The starting design is a 90-residue helical minibinder that lays its second helix across an SRPBCC family protein from Streptosporangiales, with its other helices touching the edges of the site.

Target sequence: MSGAAREVRVTVAHACAAPADRLWETLVDWDLHEQWMVLTRAHGGRGEGATVEAFTGVGRLGFPDTMEITNWRPATRESAGVCEVVHRGSVVRGRGRFDVVPLLGGRSRITWTEWVEPPLGALGRLGWPVAKAPLALLLRRSLRNLGELAQRR

Starting binder: DEEEEDEKELERLEEEMMETLEEYAKENPGADPEDLAILFVFAMMHFIYVASKKSSPKAKRRALQIAYKFYEKFLEAAKSNNDVLFELLR

On binder helix 2, I38, V41, F42, M45, H46, I48 and Y49 cover a largely nonpolar surface that includes target L61, F63, V91, P119, L120, P134 and L137. At the margins, binder E16 pairs with target R60, while binder E34, D35 and E87 meet the cluster of target R140, R141 and R144. All structures and effects on binding here are computed predictions, not measurements. Each variant is built on and compared with the baseline, the best design up to that point.

Predicted affinity following F74M rises sharply over that of the starting design. On binder helix 3, the phenylalanine lies against target A133 and P134, whereas the methionine reaches A131. The binder shifts, bringing its A37 and I38 onto target P134 and its F42 onto target F63, although E34 loses its salt bridges. A flexible side chain may let helix 2 settle better than the rigid ring does. This variant becomes the baseline.

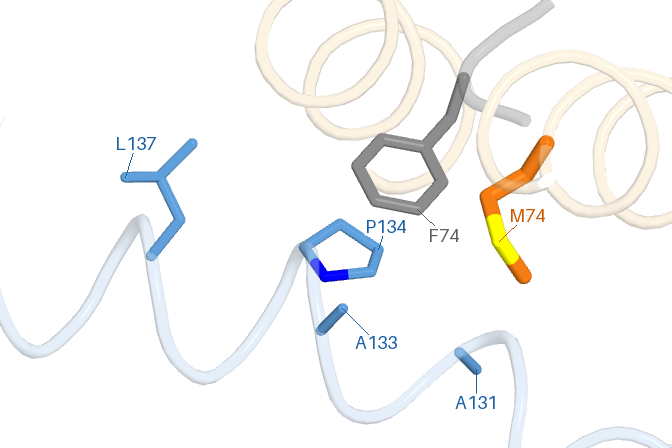
F74M, with the old side chain in gray, the new one in orange, and target A131, A133, P134 and L137 in blue. In every panel, a dashed line is a polar contact in that particular model; only those that persist from model to model count as bonds in the text.

Once R12M, T20N and L75I are introduced, the design is predicted to bind more tightly. R12M removes a positive charge from beside target R60. Binder N20 trades the threonine's contact with target L61 for packing and a backbone hydrogen bond at target V58, while binder I75 stays on target V130 but leaves G127. Less repulsion and the new hydrogen bond are both plausible causes, though neither is tested alone. All three substitutions are carried forward.

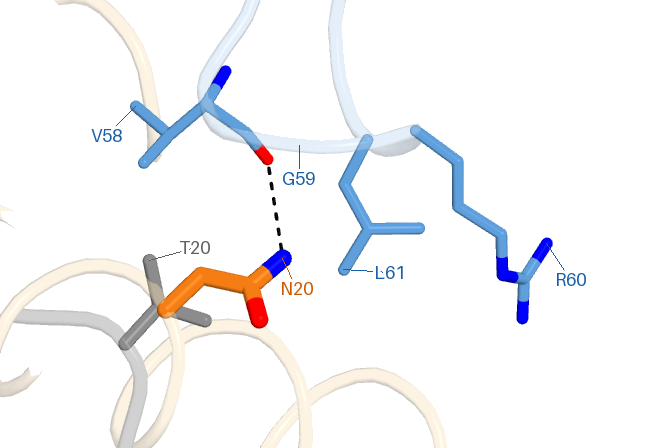
T20N beside target V58, G59, R60 and L61.

E87S leaves predicted binding about as it is. In this baseline, binder E87 no longer holds its initial salt bridge, and serine finds no lasting partner either. The substitution is not kept.

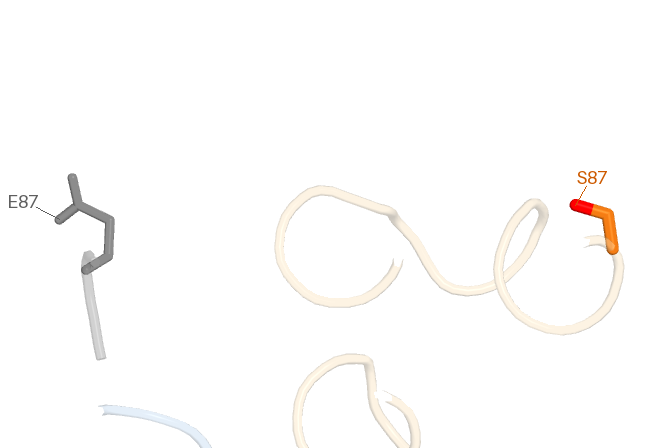
E87S, with the old binder laid onto the new pose and no target residue near enough to draw.

Modelled affinity following Y24R, E34Q and M45F is roughly maintained. Binder F45 covers the same target residues as the methionine, F63, V91 and P119, which suggests room for a ring. Binder R24 only grazes target L39, and Q34 sits more loosely on target P134 and L137. Helix 1 exchanges contacts at target V58 for others at R60 and L61. The baseline stands.

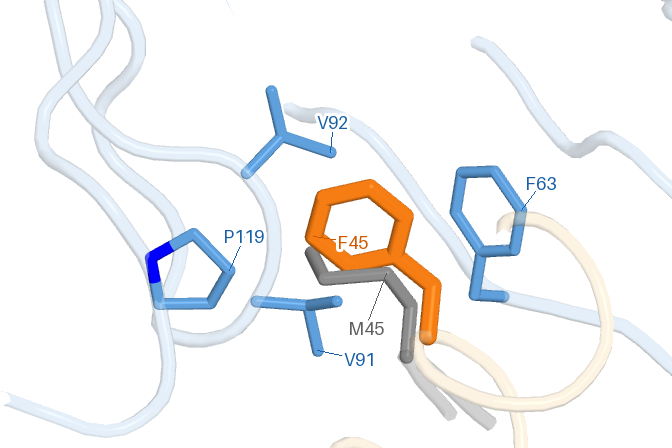
M45F among target F63, V91, V92 and P119.

With Y71F, A77I and A78L, the design becomes a much weaker binder in the prediction. Binder Y71 hydrogen bonds to the backbone of target L123 and G127; phenylalanine lacks the hydroxyl and ends up on target P134 as the pose shifts. Binder I77 makes no stable contact, and L78 just brushes target L137. Losing the tyrosine's anchoring may contribute, as may the bulk replacing two alanines. The set is discarded.

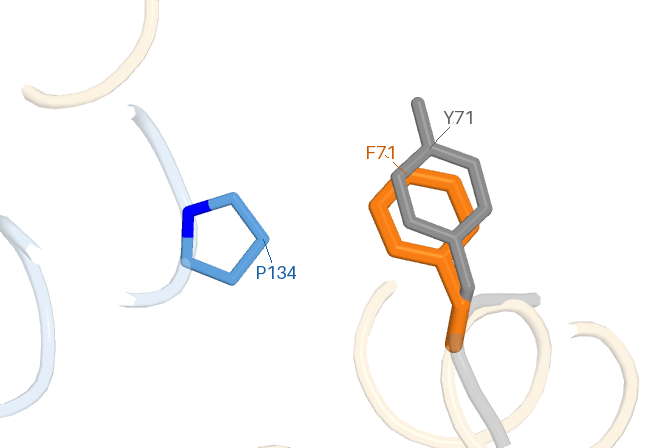
Y71F and target P134, with the old binder laid onto the new pose.

Together, P33A, A37L, V41F and F42V strengthen predicted binding. Binder V41 has no lasting contact in the baseline, but F41 spans target A131, P134 and L135. The smaller V42 fits against target T56 and G57, giving up L39 and F63. Binder L37 touches the target only lightly and A33 stays clear, while E34 regains its salt bridge to target R141. Moving the ring one position along may fill the nonpolar surface better, but the gain belongs to the group, and all four enter the baseline.

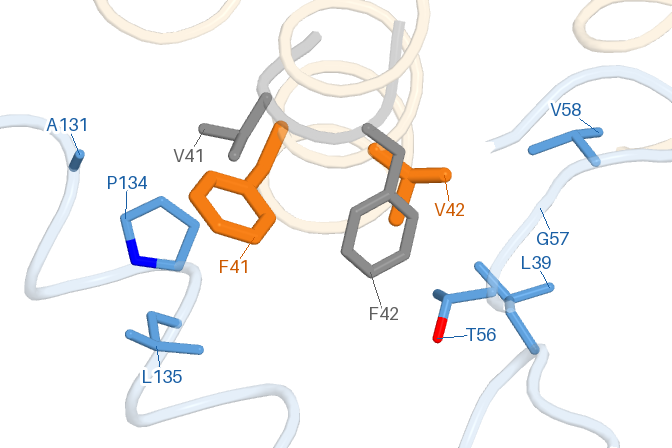
F42V and V41F with target T56, G57, A131, P134 and L135.

Computed affinity following E16D, L21D, F41E and Y71D falls steeply. Binder D16 preserves the salt bridge to target R60, but D21 loses target V58. E41 puts a carboxylate against target P134 and L135, and D71 leaves target G127 and V130 for L120. Stripping water from acids on a nonpolar surface probably costs more than the new hydrogen bond from E41 to the target's L135 backbone returns. None is kept.

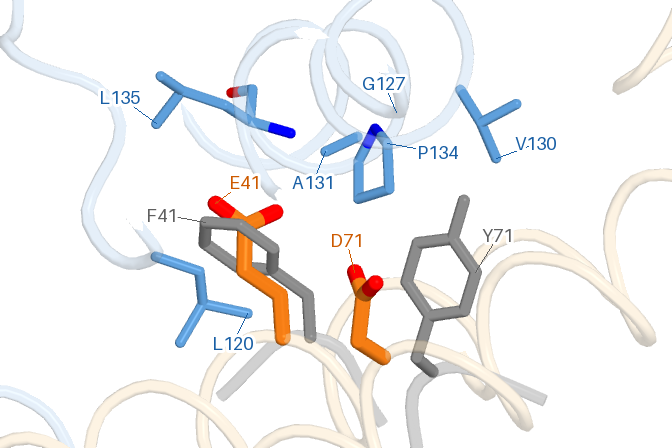
F41E and Y71D near target L120, G127, V130, P134 and L135.

Once Y71F, I75V and A78L are introduced, expected binding is neither tighter nor weaker. Binder F71 retains the tyrosine's contacts with target G127 and V130, and both V75 and L78 rest on that same valine. The added packing brings no evident benefit, so the baseline is unchanged.

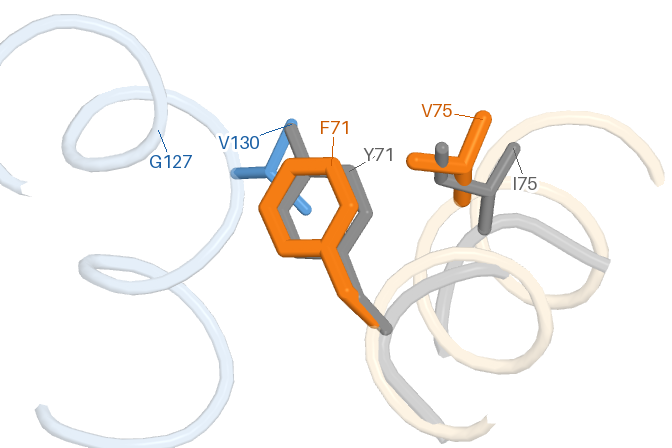
Y71F and I75V next to target G127 and V130.

Y71F alone leaves modelled binding much as it is. In this baseline the tyrosine lies on target G127 and V130 without its earlier hydrogen bonds, so the ring appears to be enough. The tyrosine stays.

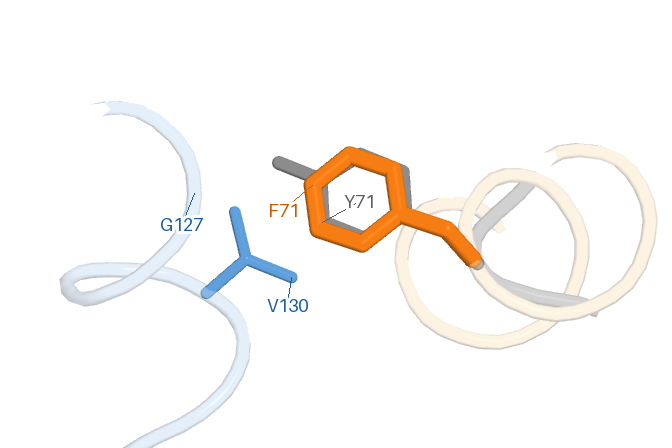
Y71F against target G127 and V130.

Predicted affinity following L21I holds about level. The branched isoleucine barely reaches target V58, but binder M17 and V42 pick up contact with it, perhaps compensating. Leucine is retained.

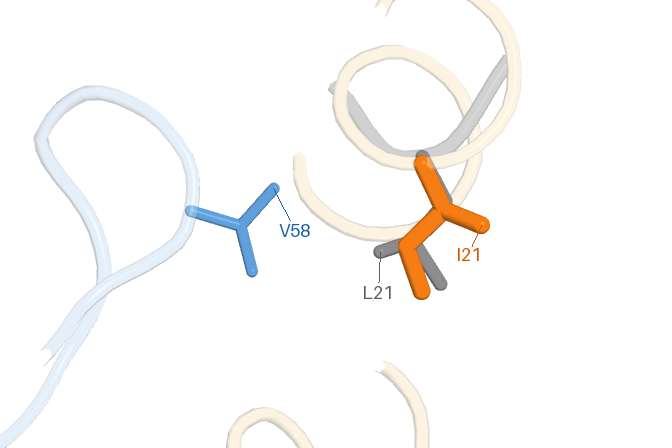
L21I beside target V58.

With L13Q, L36A and N82P, the design is predicted to bind about as tightly as before. Binder Q13 settles on target L61, which the leucine only skims. Positions 36 and 82 have no persistent target contact before or after, which may explain their tolerance. The variant is set aside.

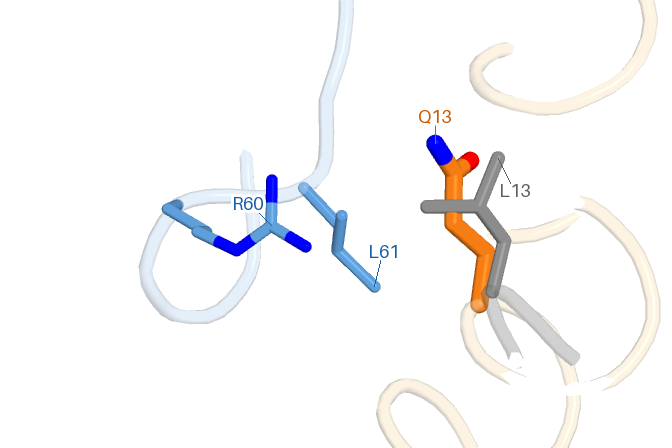
L13Q near target R60 and L61.

L13Q, D32N and Y71F together leave computed binding essentially unchanged. Binder Q13 again meets target L61, and F71 keeps the ring's contacts. Binder residue 32 is at the fringe of target R141 whether charged or neutral, so its charge seems to matter little. These substitutions are not adopted.

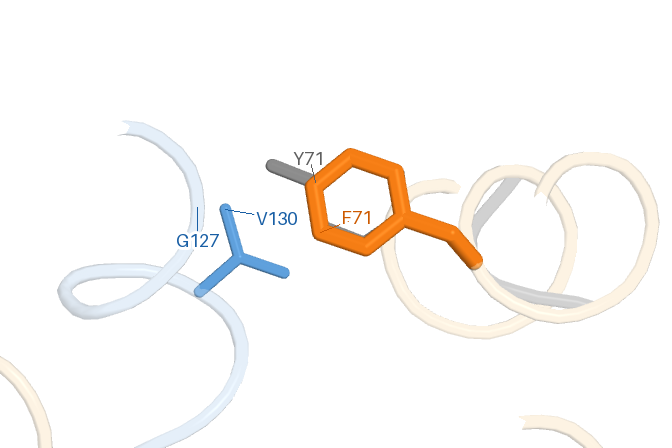
Y71F alongside target G127 and V130.

Expected affinity following A78L is maintained. The longer side chain reaches target V130, and binder I75 closes on it too, yet more coverage of this residue apparently adds little. Alanine remains in the baseline.

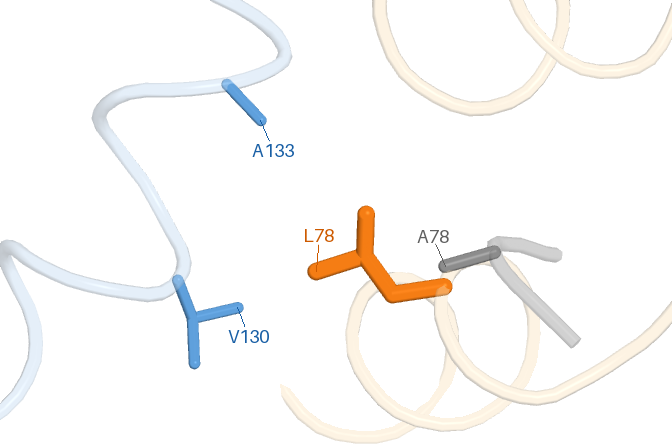
A78L with target V130 and A133.

Once E34Q, L37I and I48F are introduced, the modelled binder is neither tighter nor weaker. Binder Q34 replaces the salt bridge to target R141 with a hydrogen bond, and I37 sits more firmly on target P134 and L137. Binder F48 keeps target P119 but loses L120, and F41 slips off target L135. Gains and losses may cancel, and the baseline stands.

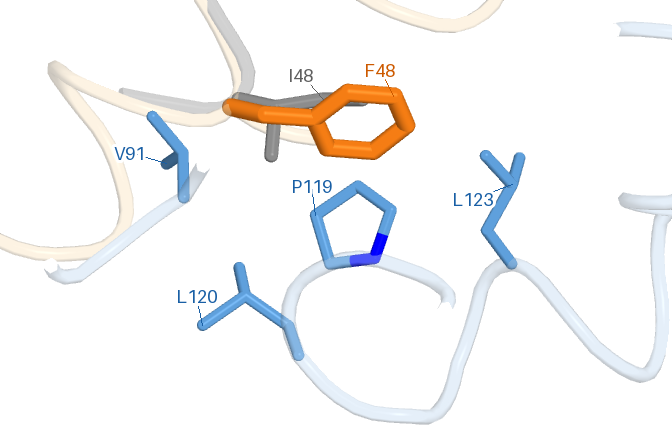
I48F among target V91, P119, L120 and L123.

E34L, H46L and S52V greatly weaken predicted binding. Both leucines keep their packing partners, but L34 cannot form the salt bridge to target R141, and L46 cannot hydrogen bond to the backbone of target G62. Binder V52 takes up target L120 as I48 loses it, and binder M45 leaves target V91. The missing polar interactions are a likely cause, though disturbed packing could also contribute. The variant is dropped.

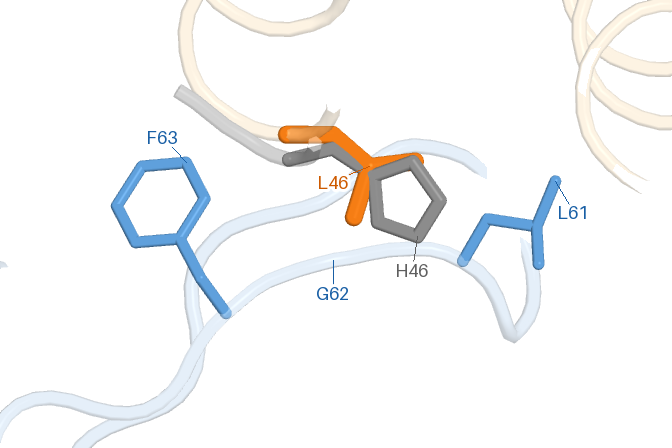
H46L beside target L61, G62 and F63.

Computed affinity following L13Q alone stays about the same. The glutamine lies more closely on target L61 than the leucine does, but binder E16, M17 and H46 already contact that residue, possibly leaving little to gain. It is not carried forward.

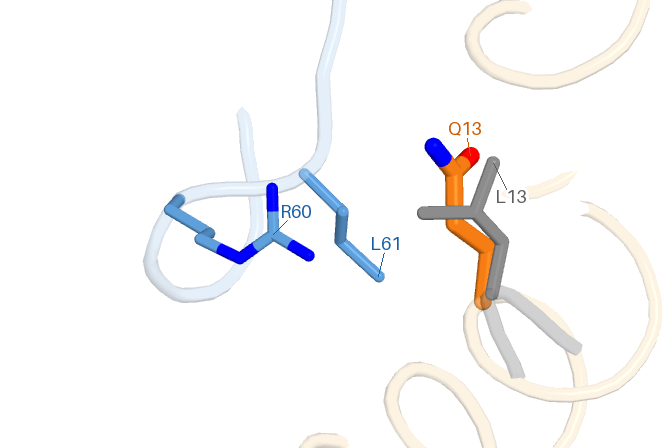
L13Q with target R60 and L61.

With I75V, the design is expected to bind neither more nor less tightly. The shorter valine rests on target V130, which the isoleucine only brushes, and binder M74 gains contact with target A131. These appear to be minor adjustments, and the baseline is kept.

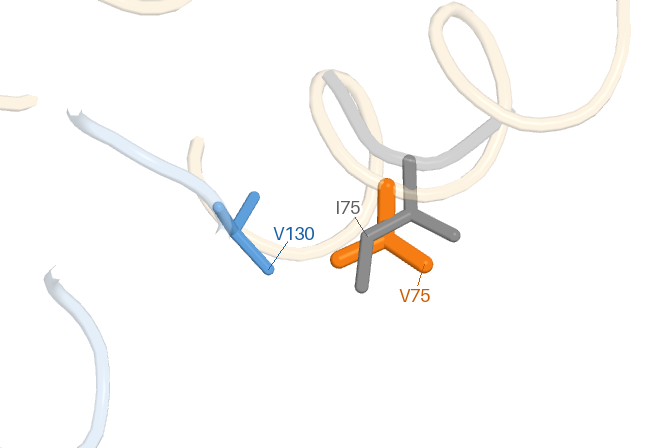
I75V next to target V130.

The best design overall carries R12M, T20N, P33A, A37L, V41F, F42V, F74M and L75I. It is predicted to bind far better than the starting design, and its interface is modelled with confidence.

Final binder: DEEEEDEKELEMLEEEMMENLEEYAKENPGADAEDLLILFFVAMMHFIYVASKKSSPKAKRRALQIAYKFYEKMIEAAKSNNDVLFELLR

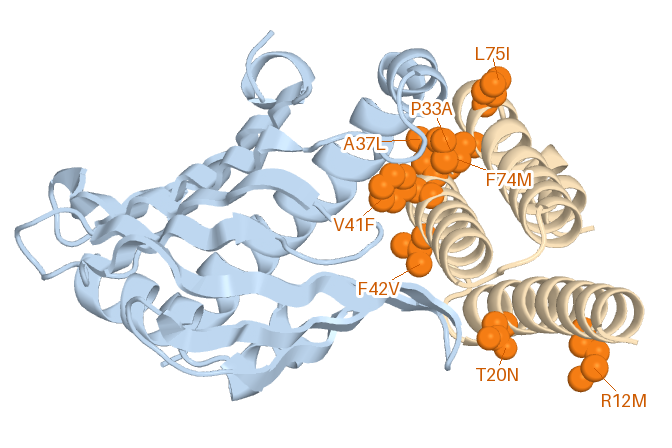
The final complex, with the target in pale blue, the binder in pale orange and side chains that differ from the start as orange spheres.

Against this target, the predictions favor a mostly nonpolar face on binder helix 2. It offers an aromatic F41 to target A131, P134 and L135, a compact V42 to target T56 and G57, M45 and Y49 to target F63 and V91, I48 to target P119 and L120, and I38 to target L137 and L138. On binder helix 3, they prefer methionine to phenylalanine at 74, the only gain traced to a single substitution, and support a ring at 71, whose hydroxyl is dispensable in the final pose.

Around that core, the favored design places polar groups where they have partners: binder N20 and H46 at the backbone of target V58 and G62, binder E16 at target R60, and binder E34 and D35 at target R141. The combined variants suggest avoiding a positive charge near target R60, acids at the nonpolar contacts of binder 21, 41 and 71, and the joint loss of polar groups at binder 34 and 46. Enlarging binder 77 and 78 while removing a hydrogen-bonded hydroxyl at 71 is also disfavored, and extra packing on target L61 or V130 brings no clear predicted gain.